Client: An arginine juts from a helix of my target, a DinI-like family protein from Erwinia, and meets both chains of my antibody Fv.

The target is: MRVDITLDRKHNLSKEALDDLRAELHRRVLTVFPATKVILRSAAVPAIEMAGFNLASDRETLNQILQEVLKLDPEADYGA

The starting Fv is: VH: QITLKESGPTLVKPTQTLTLTCTVSGFSLTSNAIHWIRQPPGKALEWLGVIFKGDIKRYNAAFMSRLTITKDNSKNQVVLTMNNMDPVDTATYYCARLSWDPFILDYWGQGTLVTVSS VL: DIQMTQSPSSLSASVGDRVTITCKASQDIHNFVAWYQQKPGKAPKLLIYDATNLQTGVPDRFSGSGYGTDFTFTISSLQPEDIATYFCQQEGLLPFTFGQGTKLEIK

A model of the two together, with the target as the first chain:
């Protein structure tokens, strides 16, 4: 299983902030789906790709994790 | 007010099946995961498993052959079942909630001591 | 499984002393370490999360540091109410794993 996330470069995340977000996403995804490769990058065209998540319920669970993590910006402004 | 409380037998004989219930209040099991963790007397905590807000369950490999976690969202209950109990399974058993923001075990039950003895 | 090796196993100190406890993870866990206080007969109480962040309501004499594999927990000025067992937990990968604990006594 693999999830590949491209964040919009306009968010202007530092390398450290992106690394922290990647680590956070990695631990949350692997807590539920332990055999998953998680890729996070910053580029001009945002995208989310999910490979190997064939059950609709698994894709929904993964989407909820992504929404929660993306709201937890590495800058820690969301509810901190 | 968020609470978790473990309930069930405090004495179990070797080979018997343990059933513990975690009753939660102040939050919904449809939106929260519940972890089971135990602590043998004088020893480190051991993570047993988790049931997520859906039907997804994860178990510690050391216990997975005899461990089952189920839940009833409408009753606010999570049930731990552990087969073939042995005296080494004597421990205080906790249920705890995993928060996602921040990613922590933020609320724990008071724990229940389960003694496995003839 | 990620092993958490904690030291010392026990510690005796005076009120006002600076106390330091360490944990070492068997692999890189970023900053995903929590520190707990546990008093006899009670559930663990979370003090520090993500290595350095103080949980709400926890006195600021408690602090944490570290990254990767080596983590430190500090009580800057020991108080009488700090008698407890303290332990680390890695929160990076399941199964969550815990240090053996440090029993803190006041002499």
């Amino acid at each position: 299983m693999r999830v590949d996330i491209t964040l919009d470069r306009k968010h202007n995340l530092s390398k450290e902030a992106l690394d922290d977000l990647r680590a956070e996403l990695h631990r949350r995804v692997l807590t539920v789906f332990p055999a998953t490769k998680v890729i996070l990058r910053s580029a001009a065209v945002p995208a989310i790709e999910m490979a190997g998540f064939n059950l609709a319920s698994d894709r929904e669970t993964l989407n909820q994790i992504l929404q929660e993590v993306l709201k937890l910006d590495p800058e820690a402004d969301y509810g901190a | 007010q968020i609470t978790l409380k473990e309930s069930g037998p405090t004495l179990v004989k070797p080979t018997q099946t343990l059933t513990l219930t975690c009753t939660v209040s102040g939050f919904s099991l449809t939106s929260n995961a519940i972890h089971w963790i135990r602590q043998p007397p004088g020893k480190a905590l051991e993570w047993l498993g988790v049931i997520f807000k859906g039907d997804i369950k994860r178990y510690n490999a050391a216990f997975m052959s005899r461990l089952t976690i189920t839940k009833d969202n409408s009753k606010n209950q999570v049930v731990l079942t552990m087969n073939n109990m042995d005296p080494v399974d004597t421990a205080t058993y906790y249920c705890a909630r995993l928060s996602w923001d921040p990613f922590i075990l933020d609320y724990w039950g008071q724990g229940t001591l389960v003694t496995v003895s003839s | 499984d990620i092993q958490m090796t904690q030291s010392p196993s026990s510690l005796s100190a005076s009120v006002g002393d600076r106390v330091t406890i360490t944990c070492k993870a068997s692999q890189d866990i970023h900053n995903f370490v929590a520190w707990y206080q546990q008093k006899p007969g009670k559930a663990p109480k979370l003090l520090i999360y993500d290595a350095t962040n103080l949980q709400t309501g926890v006195p600021d004499r408690f602090s944490g540091s570290g990254y990767g594999t080596d983590f430190t927990f500090t009580i800057s000025s020991l108080q009488p109410e700090d008698i407890a067992t303290y332990f680390c937990q890695q929160e990076g990968l399941l199964p969550f794993t815990f240090g053996q604990g440090t029993k803190l006594e006041i002499k």

Consultant: That is target R27, numbering sequentially along each chain. None of these binders has been made or assayed; structures and outcomes alike are predictions. We'll call the running best the template.

Client: Heavy-chain F52 rests on target T31 and V32, heavy-chain F103 on target R27, R28 and T31, and light-chain G92 grazes R27. How does binding look after heavy-chain F52→N + F103→W + light-chain G92→P?

Consultant: Probably far weaker. No reliable pose emerges, so the cause is unclear.

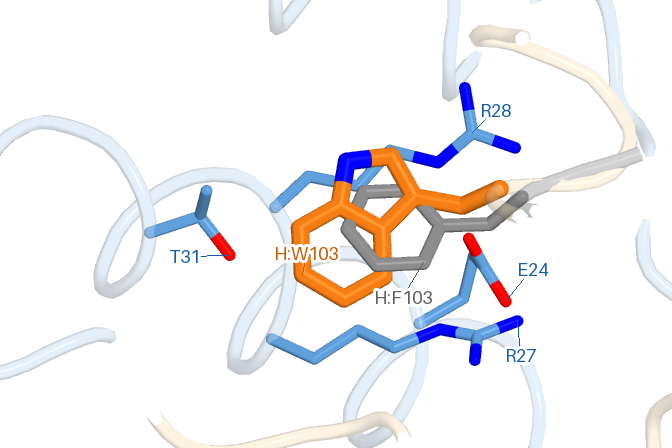
Heavy-chain F103→W overlaid on the template pose, with the old side chain gray, the new orange, and target E24, R27, R28 and T31 blue. In every panel, a dashed line is a polar contact in that particular model; the text goes by what most predictions agree on, which may be fewer bonds.

Client: Heavy-chain D101 grazes target R28, while light-chain N31 has no lasting contact. I can only fund improvements. Does heavy-chain D101→K + light-chain N31→K qualify?

Consultant: It qualifies; predicted binding rises, and this becomes the template. Heavy-chain K101 lies against target E68, while light-chain K31 stays unengaged. Lysine plausibly suits that acidic neighbour better than aspartate, though neither mutation is isolated.

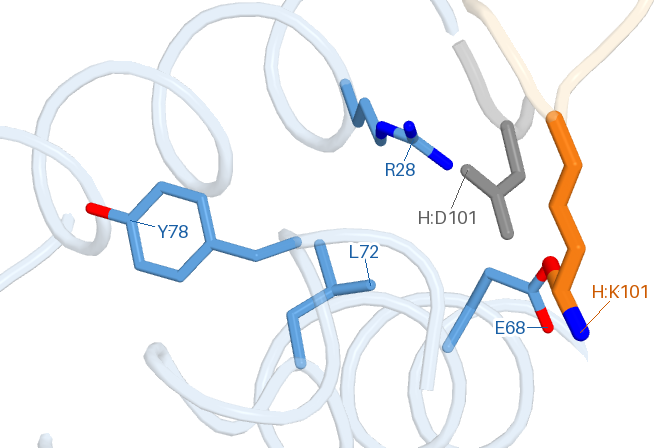
Heavy-chain D101→K with target R28, E68, L72 and Y78.

Client: Light-chain E91 hydrogen-bonds through its backbone to target R27. Is E91→D beneficial, detrimental or neutral?

Consultant: Beneficial in the predictions, and carried forward. D91 forms a salt bridge with target R27. The charge is unchanged, so the shorter side chain probably positions its carboxylate better.

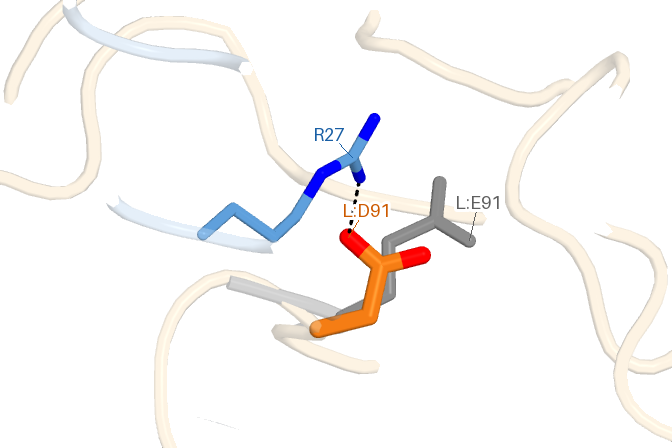
Light-chain E91→D with target R27.

Client: Heavy-chain R58 hydrogen-bonds to the target's V32 backbone and touches P34. Heavy-chain F103 covers target R27, R28 and T31; light-chain H30 hydrogen-bonds to target D20 and touches A23. Does heavy-chain R58→K + F103→G + light-chain H30→D improve or worsen binding?

Consultant: It greatly worsens predicted binding, leaving the pose uncertain. Glycine removes a broad packing surface, and aspartate may repel target D20.

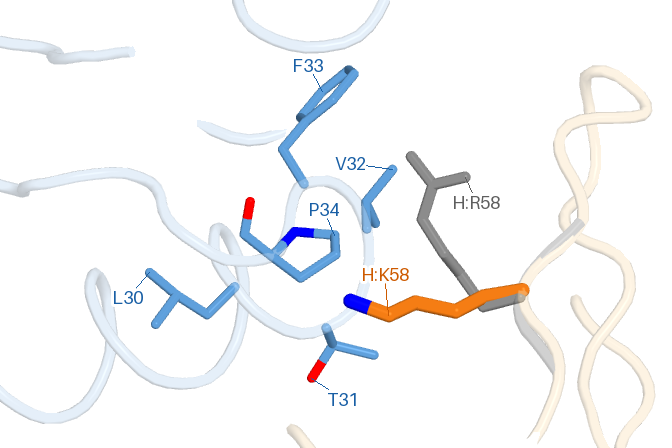
Heavy-chain R58→K overlaid on the template pose, with target L30 through P34.

Client: Light-chain L93 touches target L30, near heavy-chain F103's patch of target R27, R28 and T31. Does heavy-chain F103→Y + light-chain L93→K damage the interface?

Consultant: Yes, binding likely suffers. The tyrosine keeps target R27 and R28 and hydrogen-bonds to T31, but the lysine leaves L30. Heavy-chain I56 and K101 also lose target T61 and L72, respectively. Lost nonpolar packing may outweigh the new bond.

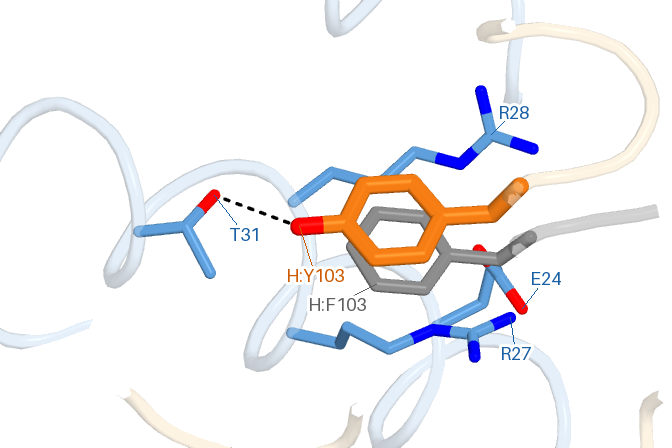
Heavy-chain F103→Y with target E24, R27, R28 and T31.

Client: Heavy-chain I56 touches target V32, F33 and T61. Light-chain F32 lies on target A23 and R27, and light-chain D50 salt-bridges R27 near target E24. How does heavy-chain I56→F + light-chain F32→I + D50→P bind?

Consultant: Probably far less well, with no dependable pose. Reshaping two packing residues while removing a charge partner of target R27 may be responsible.

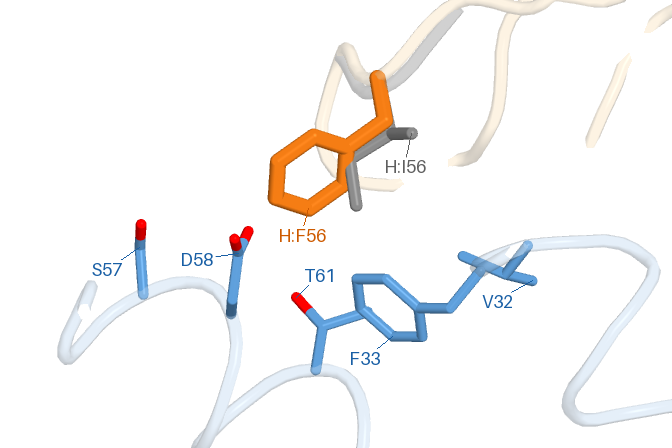
Heavy-chain I56→F overlaid on the template pose, with target V32, F33, S57, D58 and T61.

Client: Heavy-chain F103 and light-chain F32 both press against target R27, which light-chain G92 brushes. Does heavy-chain F103→Y + light-chain F32→W + G92→P make my budget?

Consultant: It doesn't; predicted binding drops sharply, and the Fv cannot be placed reliably. Larger rings and a rigid proline might distort the fit around that arginine.

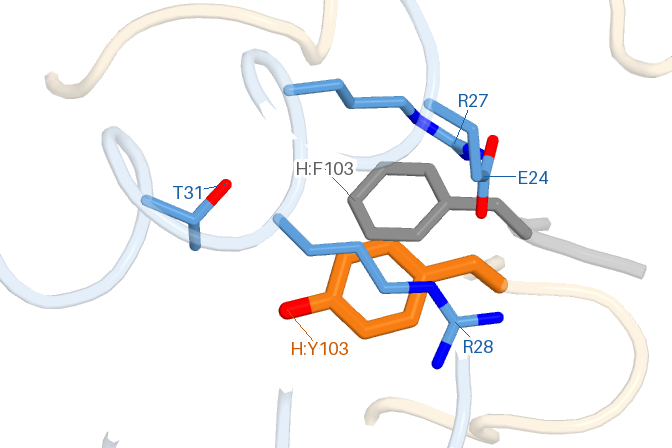
Heavy-chain F103→Y beside target E24, R27, R28 and T31.

Client: Light-chain H30 contacts target D20 and A23, and light-chain F32 contacts target A23 and R27. Which label fits H30→N + F32→Y?

Consultant: Detrimental, as modelled. The tyrosine adds hydrogen bonds to target E24 and the A23 and E24 backbone, but the asparagine loses D20 and only skims A23. Contacts shift elsewhere too, with light-chain L93 leaving target L30. The added bonds apparently fail to compensate.

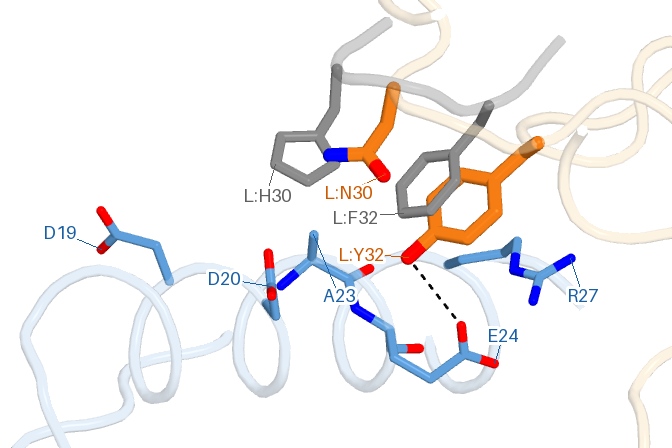
Light-chain F32→Y + H30→N with target D19, D20, A23, E24 and R27.

Client: Heavy-chain R58 meets the target's V32 backbone and P34, while heavy-chain P102 has no regular partner. Does R58→N + P102→L help or hurt?

Consultant: It helps predicted binding, and both mutations join the template. The asparagine hydrogen-bonds to the backbone of target T31 and V32 and keeps P34; the leucine brushes target R27 and R28. Heavy-chain K101 gains a backbone bond to target R28, although light-chain H30 loses its bond to target D20. A short amide may suit the helix end, or removing proline may let CDR-H3 settle.

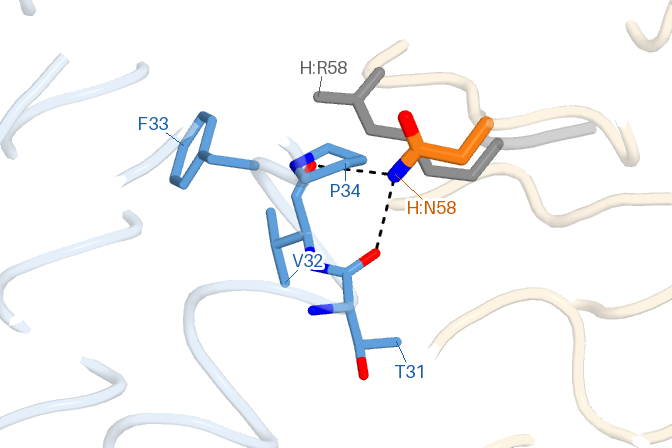
Heavy-chain R58→N with target T31, V32, F33 and P34.

Client: Heavy-chain K53 touches target T61 and hydrogen-bonds to Q64. Heavy-chain F103 now adds a backbone bond to target R27 to its packing. Does K53→H + F103→Q harm the interface?

Consultant: Yes, binding likely suffers badly. No trustworthy pose remains, perhaps because polar glutamine cannot replace the ring's packing.

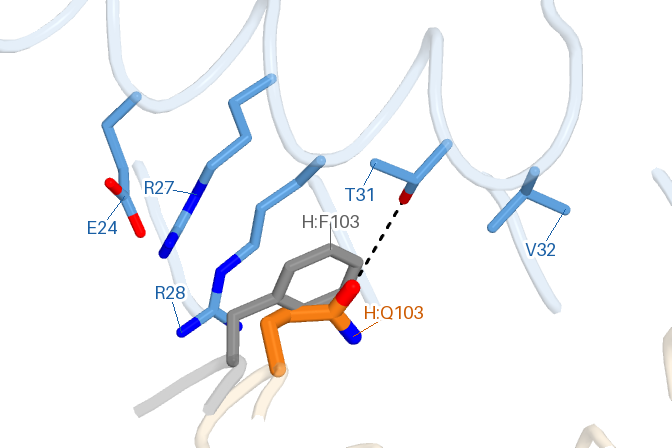
Heavy-chain F103→Q with target E24, R27, R28, T31 and V32.

Client: Heavy-chain N58 bonds to the target's T31 and V32 backbone, and heavy-chain F103 covers target R27, R28 and T31. How is binding after N58→Y + F103→M?

Consultant: Probably much poorer, with the pose unresolved. Tyrosine may not reproduce the amide's bonds, and methionine, though nonpolar, lacks a flat face.

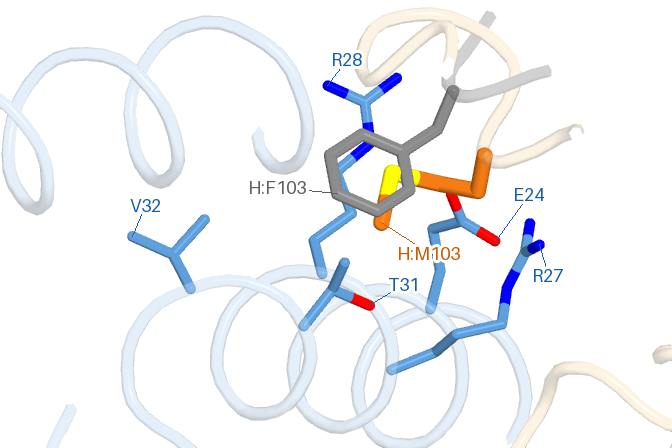
Heavy-chain F103→M with target E24, R27, R28, T31 and V32.

Client: Light-chain H30 touches target A23, and light-chain D91 salt-bridges target R27. Does H30→L + D91→W qualify for funding?

Consultant: It doesn't; computed binding falls steeply, without a convincing pose. Tryptophan cannot form that salt bridge and may crowd the arginine.

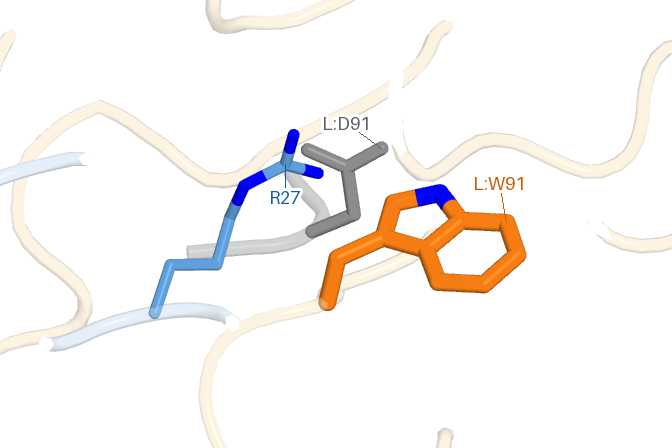
Light-chain D91→W with target R27.

Client: Heavy-chain N58 holds the target's T31 and V32 backbone, heavy-chain F103 covers target R27, R28 and T31, and light-chain F32 spans target A23, E24 and R27. How would you label heavy-chain N58→F + F103→E + light-chain F32→W?

Consultant: Strongly detrimental, by prediction, with no settled pose. Glutamate might seem suited to the target's arginines, but lost packing and hydrogen bonds could outweigh any attraction.

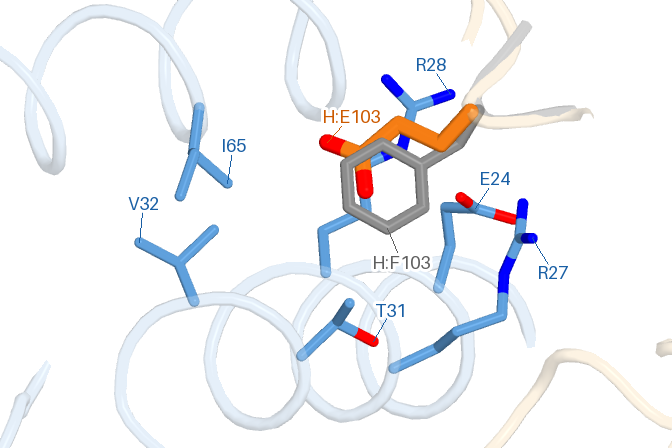
Heavy-chain F103→E overlaid on the template pose, with target E24, R27, R28, T31, V32 and I65.

Client: Heavy-chain K53 contacts target T61 and Q64. Does K53→G improve or worsen binding?

Consultant: Neither; the prediction looks neutral, and the template keeps lysine. Glycine loses both contacts, so they seem dispensable. That casts suspicion on F103→Q in the earlier heavy-chain K53→H + F103→Q mutant.

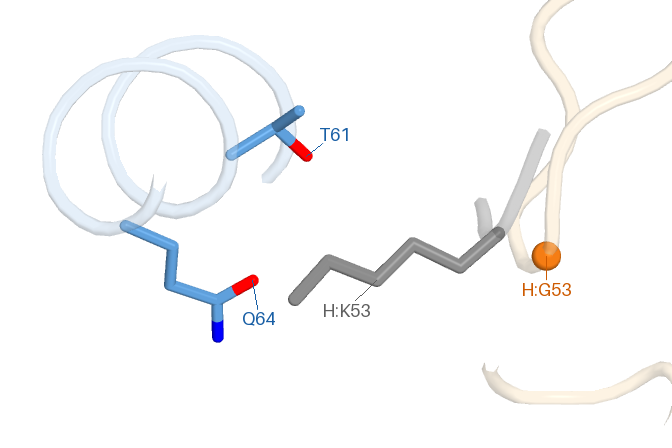
Heavy-chain K53→G with target T61 and Q64.

Client: Heavy-chain N32 has no stable contact, light-chain G92 grazes target R27, and light-chain F96 rests on target T31. Does heavy-chain N32→D + light-chain G92→S + F96→Y damage the interface?

Consultant: No, it likely benefits binding and becomes the template. The aspartate stays unengaged, the serine grazes target R27, and the tyrosine only brushes T31. Nearby, heavy-chain L102 gains a backbone bond to target R27, heavy-chain F103 trades packing against target R27 for V32, and light-chain L93 regains target L30. Light-chain D50 loses its salt bridge, however, so the contacts don't clearly explain the gain.

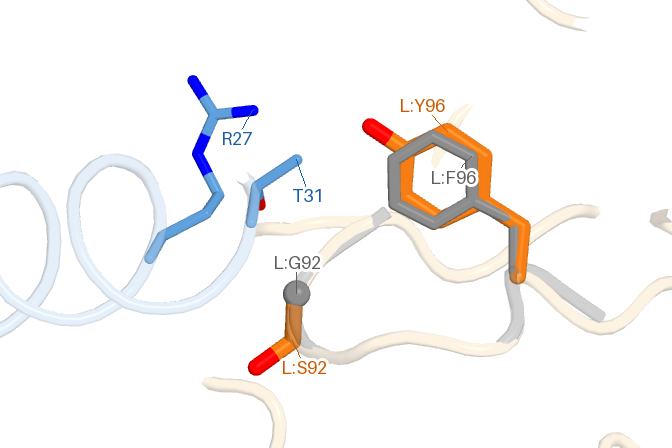
Light-chain F96→Y + G92→S with target R27 and T31.

Client: Which design is best overall?

Consultant: That mutant, predicted to bind far better than the start. It carries heavy-chain N32→D + R58→N + D101→K + P102→L and light-chain N31→K + E91→D + G92→S + F96→Y.

Its sequence is: VH: QITLKESGPTLVKPTQTLTLTCTVSGFSLTSDAIHWIRQPPGKALEWLGVIFKGDIKNYNAAFMSRLTITKDNSKNQVVLTMNNMDPVDTATYYCARLSWKLFILDYWGQGTLVTVSS VL: DIQMTQSPSSLSASVGDRVTITCKASQDIHKFVAWYQQKPGKAPKLLIYDATNLQTGVPDRFSGSGYGTDFTFTISSLQPEDIATYFCQQDSLLPYTFGQGTKLEIK

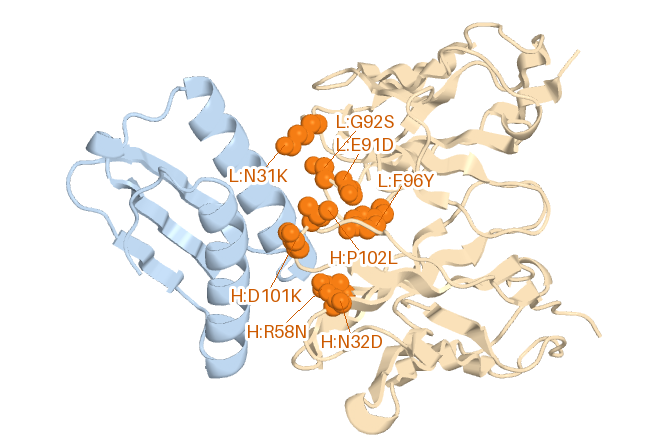
The final complex, with the target pale blue, the binder pale orange and mutated side chains as orange spheres.

Client: So what does this target want?

Consultant: The predictions favor a short acid at light-chain 91 for target R27, the only gain traced to one mutation. They favor keeping phenylalanine at heavy-chain 103 and light-chain 32, against the helix; every replacement fares worse, though always alongside other mutations. Nonpolar heavy-chain F52 and I56 and light-chain L93 and L94 cover target L30 through F33. The CDR-H3 backbone bonds to target R27 and R28, and heavy-chain N58 offers an amide to the target's backbone. That asparagine, like heavy-chain K101 and L102, is supported only in combination, while heavy-chain 53 can spare its side chain. The predictions argue against combinations that strip nonpolar packing or put prolines or bulkier rings around target R27.